An arginine on one strand of the target, a peptidase from an unclassified Streptomyces, met the starting minibinder through both a salt bridge and a hydrogen bond to the binder's backbone. All structures and outcomes described here were computed, and none was measured in a laboratory.

Target sequence: MTVKRYPVAPGVRLNVRSGPGTRYGIVKVLPEGVSVPVNCQTPGTWVTGTYGTTNIWDNIGNGEYVSDAYVKTGSDGYVTVRCA

Starting binder, 82 residues: MKIKFKDYKKYYEFKDKDKKTALVAFMEFYKDGKPKWALYIDNTGKEFSPETELTDVEEFDKEEEGINELKKEGYKLIKKKI

Structure prediction before any mutation:
């Protein structure tokens, strides 16, 4: 089963957090020029980034979340299922 | 916004007992020139380097909002540049 992948904003090294918010711990930092799988999306901390201001967080792996403000989905809203 | 720690002119740097590091930093020209205060939390235990990029931040209108949040969580001020 192939999950859709979306590019991270150019020139950005994006924090991957353990939950959907800026107060969750950083588990890794993505290098510039990567795309991420978006498994599900869930609301969390409001972040202003490259693609606007949003509270949407993208699950990109088990225990791995990034702010959608830096992910080029082509939409201001949800593009896949909500996380459980 | 991609701003490096070395470019902030006003900030408070905090640590907690678990060596998590946090920054409350003034963003002078943010959202059409309206100033904001950013709260950034990094749980790696490292001090912020000049090249640290502050990407996913929580924003506040007033500095005390972020400072008070950190004090509630047990963070202690370790450095400031005001």

That arginine, target R17, paired with binder D56, which also hydrogen-bonded to target N15. Each variant was made from the working design, the best one so far. Below, residues belong to the binder unless marked as the target's.

The first variant combined Y40F and E58D. Y40 had hydrogen-bonded to target N15, while E58, on another strand, had paired with target R23 and touched target T45. The predicted effect on binding was strongly unfavorable. No reliable pose emerged, perhaps because a hydroxyl was lost just as an acid was shortened.

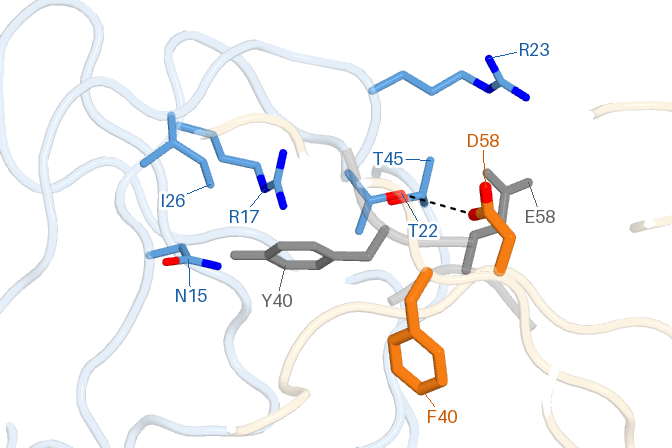
Y40F and E58D near target N15, R23 and T45, with old side chains in gray, new ones in orange and target residues in blue. In every panel, a dashed line is a polar contact in that particular model; the discussion ignores those that don't recur across predictions.

I41M and T55F altered a strand residue lying against target R23 and a loop residue lying against target Y70; their backbones had bonded to target R17 and Y70, respectively. When it came to this pair, modelled binding got much worse. The binder's placement became uncertain, and a phenyl ring may have been too bulky for the threonine's site.

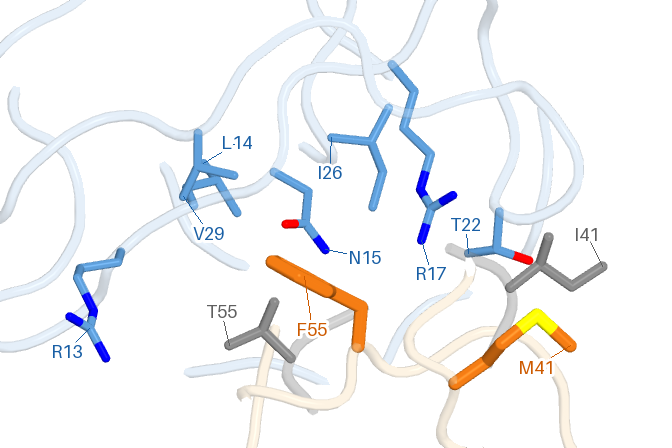
I41M and T55F laid onto the earlier pose, near target R13, N15 and R17.

N43S, E53V and T55A all fell in loops. N43 had touched target G25 and I26, bonding to the latter's backbone; E53 had paired with target R13, and T55 had met target Y70. The variant's predicted affinity, set against the working design, came out behind. The binder shifted: S43 bonded backbone to backbone with target I26, V53 only grazed target R13, and the A55 backbone bonded to target N15. New packing on target R23, G25 and I26 apparently did not repay the hydrogen bonds lost from Y30 to target T48 and from Y40 to target N15.

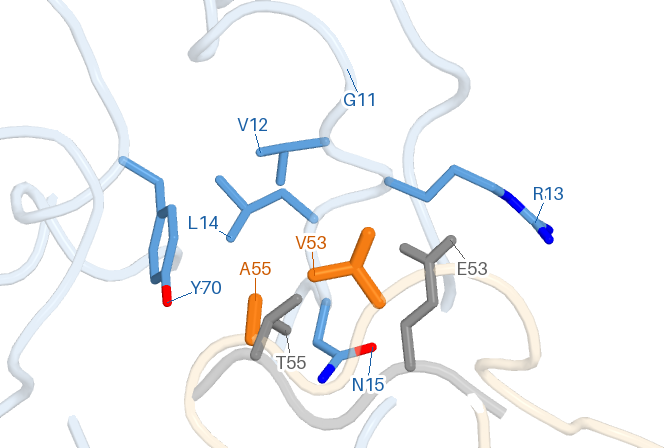
E53V and T55A near target R13, N15 and Y70.

N43S and T55A were then made with E53 left in place, again changing the contacts with target G25, I26 and Y70. Computed binding deteriorated sharply versus the working design. No dependable pose remained. E53V had therefore softened the loss in this setting, for reasons the contacts did not reveal.

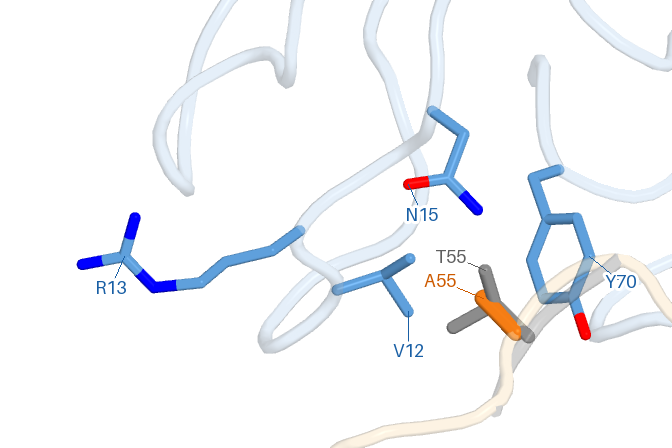
T55A near target V12, R13, N15 and Y70.

I41L, N43D and T44R covered a strand and its following loop. I41 had met target R17 and R23, N43 had met target G25 and I26, and T44 had lacked a steady partner. The expected effect on binding was favorable, and this became the working design. L41 kept the backbone bond to target R17, D43 kept the bond to the backbone of target I26, and R44 now lay against that isoleucine. Arginine's long chain may have added useful packing, although no replacement could be credited alone.

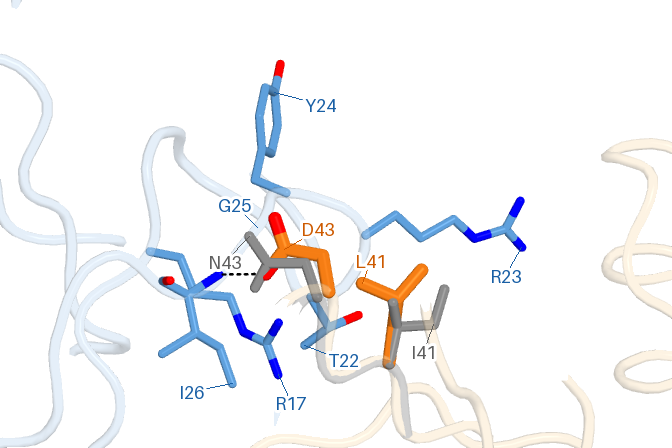
I41L and N43D near target R17, R23, G25 and I26.

The next variant carried D43I, D56Q and E69Q. D43 had bonded to target I26, D56 had paired with target R17 amid target N15, T22 and V47, and the helix residue E69 had paired with target R23. With these replacements, predicted binding got much worse. The binder found no settled position, plausibly because neutral side chains no longer complemented the target's arginines.

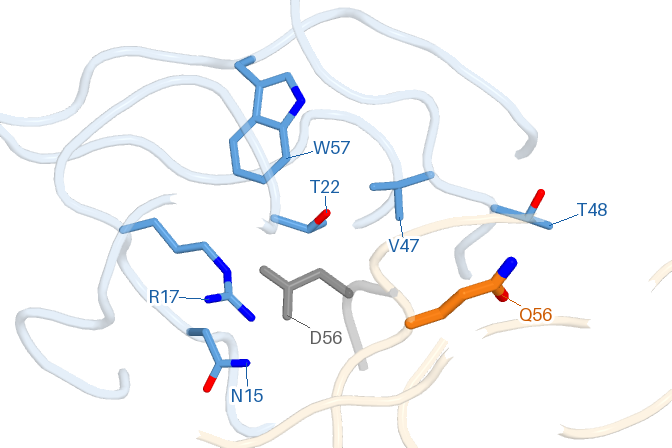
D56Q laid onto the earlier pose, near target N15, R17, T22 and V47.

M1F, L39W and E51Y introduced aromatic rings. The M1 backbone had bonded to target Y70, L39 had brushed target R23, and E51 had made no lasting contact. Modelled affinity came out far behind that of the working design. There was no trustworthy pose, and the sparse original contacts did not explain why.

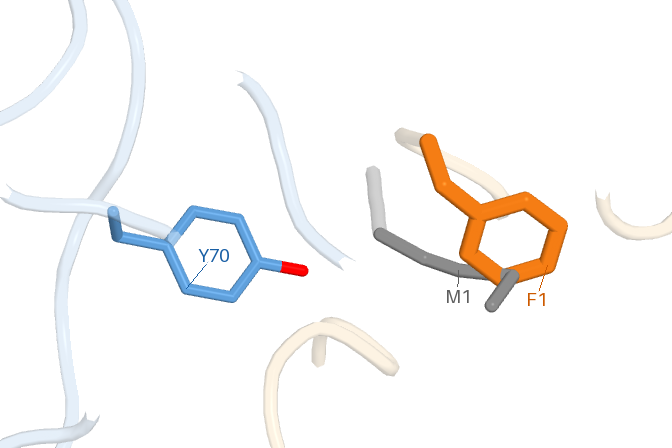
M1F laid onto the earlier pose, beside target Y70.

T55A was next paired with E69Y. In the working design, T55 had hydrogen-bonded to target N15 as well as engaging target Y70, and E69 had formed a salt bridge with target R23. Predicted binding deteriorated greatly. A55 scarcely reached its partners, and Y69 rested on target R23 without a complementary charge. K2 gained a salt bridge to target E32, while M1 lost its bond to target Y70. The polar contacts surrendered at the replaced positions probably outweighed the gain.

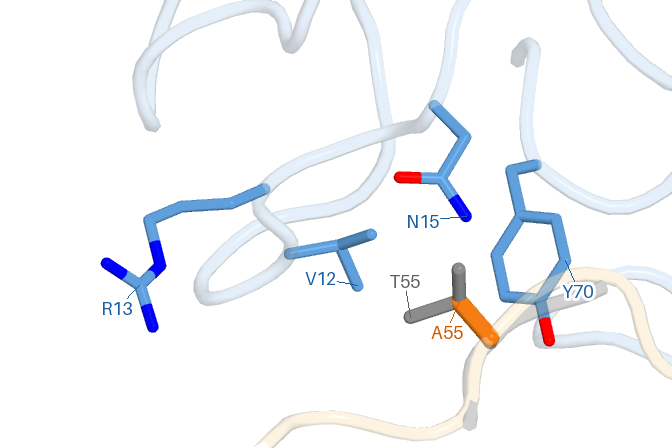
T55A with target V12, R13, N15 and Y70.

L41Q and E53K changed the residue whose backbone bonded to target R17 and the acid paired with target R13. Their computed effect on binding was strongly unfavorable. No pose could be trusted. A lysine facing target R13 may have been repelled, though the more polar side chain at position 41 could also have contributed.

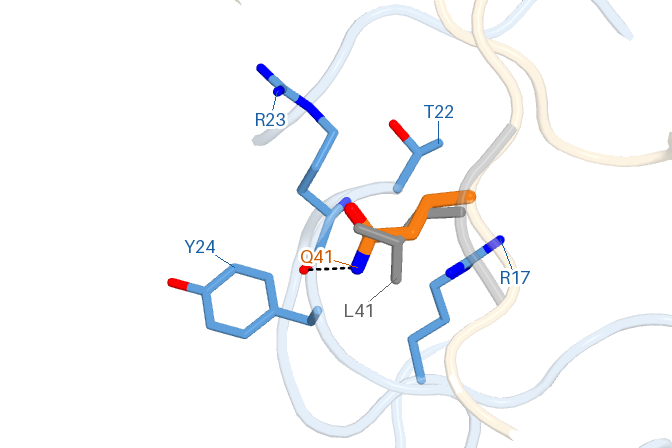
L41Q near target R17, T22 and R23.

K31H and D42V accompanied D56Q. K31 had hydrogen-bonded to target T48 and target T53, D42 had leaned on target I26, and D56 had engaged target N15 and R17. For this combination, expected binding got much worse. The complex was left poorly defined. Glutamine, longer than aspartate and uncharged, was a plausible but unisolated cause.

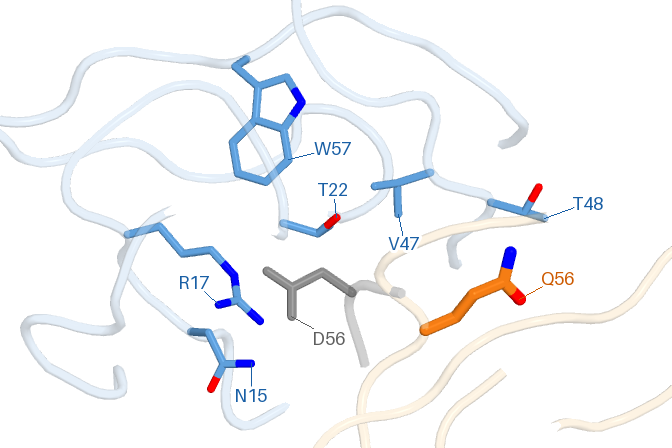
D56Q superimposed on the earlier pose, near target N15, R17 and T48.

D43M and E69Y exchanged the acids facing the backbone of target I26 and the side chain of target R23. Set against the working design, predicted affinity came out far behind. No clear docking arrangement resulted, possibly because methionine could not reproduce the aspartate's hydrogen bond, nor tyrosine the salt bridge.

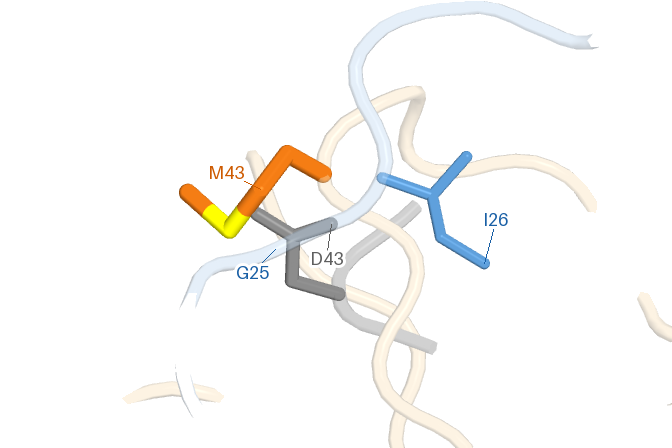
D43M beside target G25 and I26.

K2Q and L39N followed. K2 had bonded to the backbone of target G11 and touched target V12, while L39 had only skimmed target R23. Modelled binding deteriorated severely versus the working design. With no reliable pose, the loss of the lysine's charge could not be separated from the cost of asparagine, generally a poor strand former.

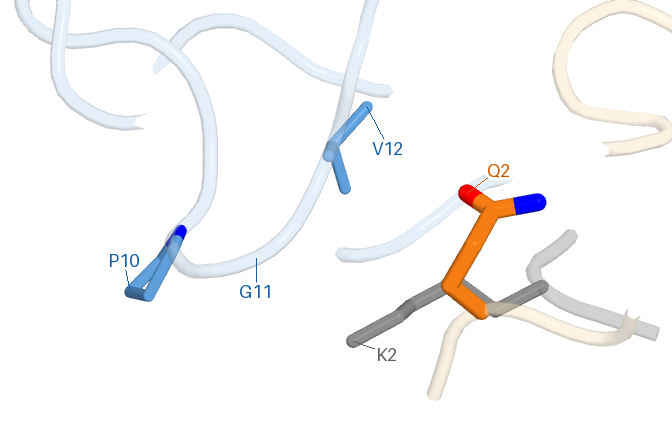
K2Q near target P10, G11 and V12.

F5L, in a loop, and F26Y, in a strand, replaced residues without any steady target contact. The predicted effect on binding was favorable, and both were carried forward. Neither new side chain engaged the target. Elsewhere, K2 gained a salt bridge with target E32, M1 lost its bond to target Y70, and E69 kept its charge pairing with target R23 but no longer packed against it. The benefit was presumably indirect, as the contacts gave no clear explanation.

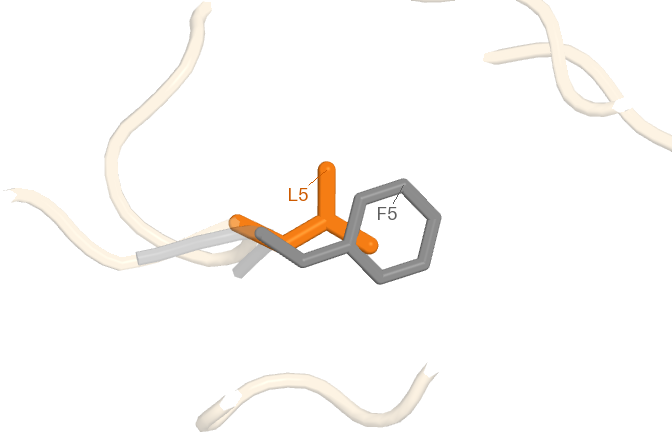
F5L, with no target residue close enough to be drawn.

Y40T and E69S shortened the partners of target N15 and R23. When it came to this variant, computed binding got much worse. T40 bonded to target R17 instead, and S69 offered target R23 a hydrogen bond in place of a salt bridge. L41 and D43 formed backbone bonds with target I26, but D43 lost its earlier bond there, D56 left target T22, and Y30 stopped packing against target T48. The smaller side chains seemed to bring a less complementary fit.

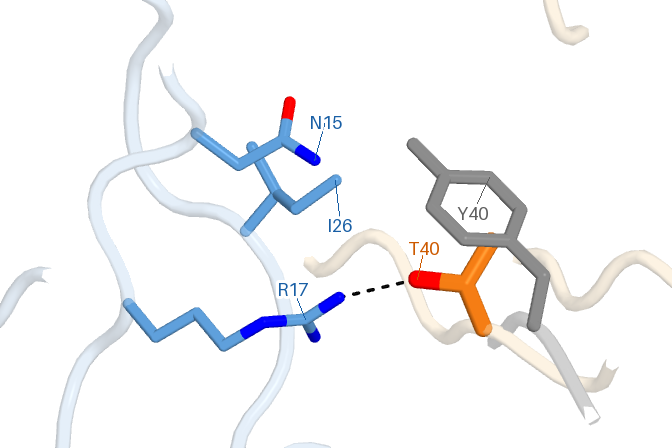
Y40T near target N15, R17 and I26.

Y40F and E53K were then combined, at positions that had bonded to target N15 and paired with target R13. Expected affinity came out far behind that of the working design. The binder could not be placed with confidence, as in the earlier E53K variant, consistent with repulsion between lysine and arginine.

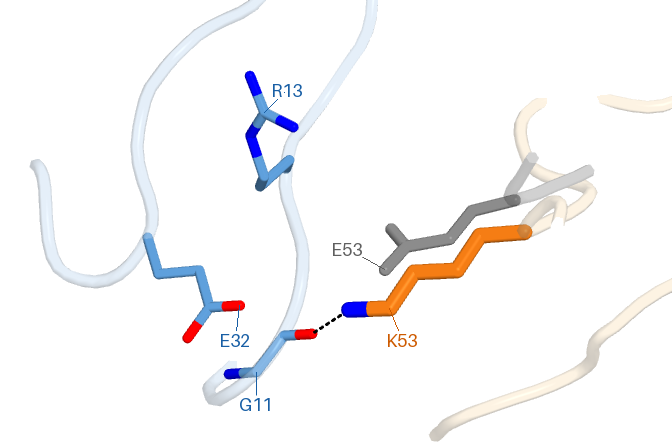
E53K near target G11, R13 and E32.

Y40F was also joined to L41F. Y40 had bonded to target N15, while L41 had met target R17 through its backbone and lain against target R23. Predicted binding deteriorated versus the working design. F41 preserved the leucine's contacts, but F40 only brushed target N15 and R17, and Y30 lost its packing against target T48. The missing hydroxyl was the likelier cause.

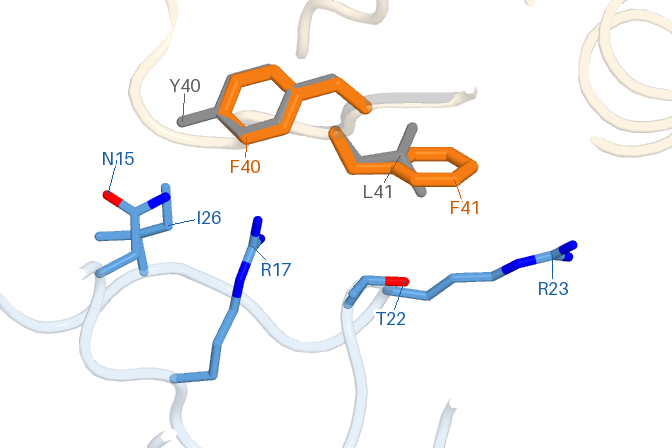
Y40F and L41F near target N15, R17 and R23.

D56Q and E69Q put amides where acids had paired with target R17 and R23. The modelled effect on binding was strongly unfavorable. No credible pose survived even with D43 retained, suggesting that at least one of these acids was important.

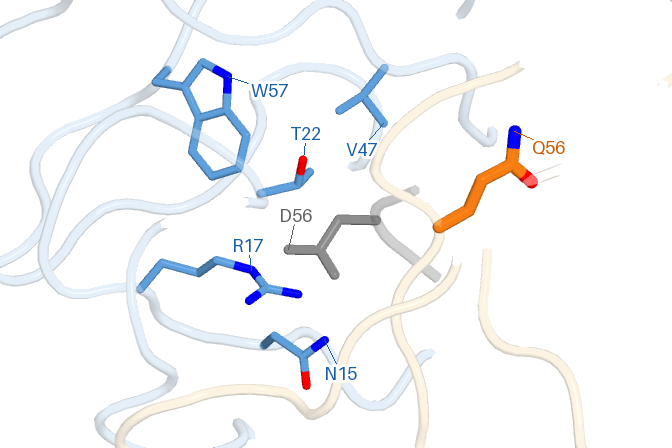
D56Q laid onto the earlier pose, near target N15, R17, V47 and W57.

M1S and E59L changed the terminal residue, by then without a steady partner, and a strand residue that only grazed target T48. With this pair, predicted binding got better, and both replacements were kept. S1 remained free, while L59 settled against target T48 and V57 bonded backbone to backbone with the same residue. L41 reached target T22, and E73 gained a salt bridge to target R23 as E58 lost its own. Leucine may have suited the threonine's methyl group and drawn the backbones together, though its share was not isolated.

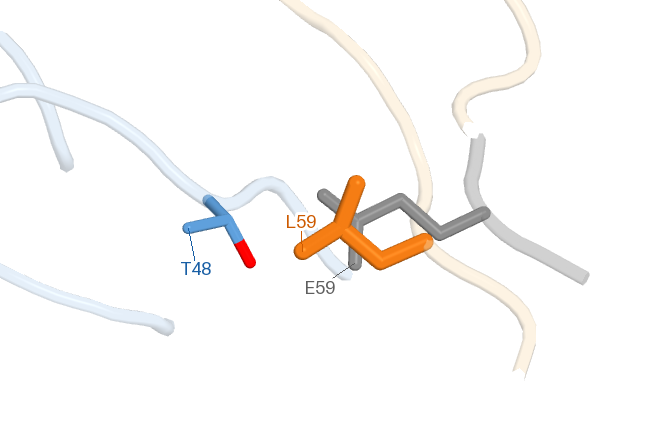
E59L beside target T48.

This variant was the best overall and was predicted to bind far better than the start. It carried M1S, F5L, F26Y, I41L, N43D, T44R and E59L.

Final binder: SKIKLKDYKKYYEFKDKDKKTALVAYMEFYKDGKPKWALYLDDRGKEFSPETELTDVELFDKEEEGINELKKEGYKLIKKKI

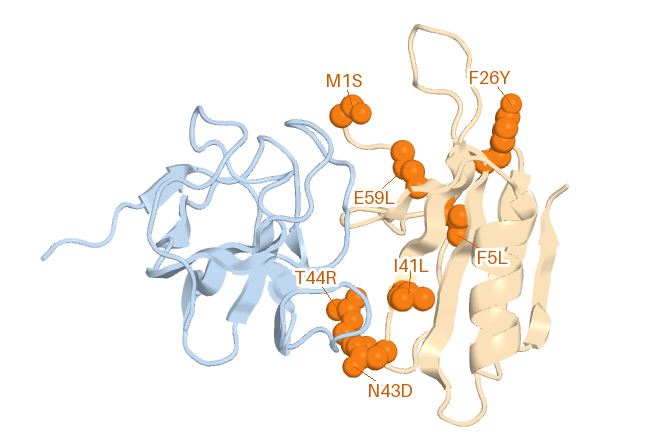
The final complex, with the target in pale blue, the binder in pale orange and side chains that differ from the start as orange spheres.

Because replacements always came in groups, preferences at single positions remained inferences. At the center of the interface, the predictions favored a short acid at binder position 56 for target R17 and N15, a tyrosine at 40 whose hydroxyl reached target N15, and a small hydroxyl-bearing residue at 55 between target N15 and Y70. Around these, they favored leucine at 41, with its backbone bonded to target R17; D42, D43 and R44 along target G25 and I26; and leucine at 59 against target T48, beside the backbone bond from V57. Complementary charges completed the preferred surface, with E69 and E73 facing target R23, E53 facing target R13, and K2 facing target E32.

The predictions disfavored variants that neutralized position 56 or 69, replaced Y40 or T55, made position 43 hydrophobic, or set a lysine opposite target R13. They favored keeping the polar center intact while adding packing at its edges.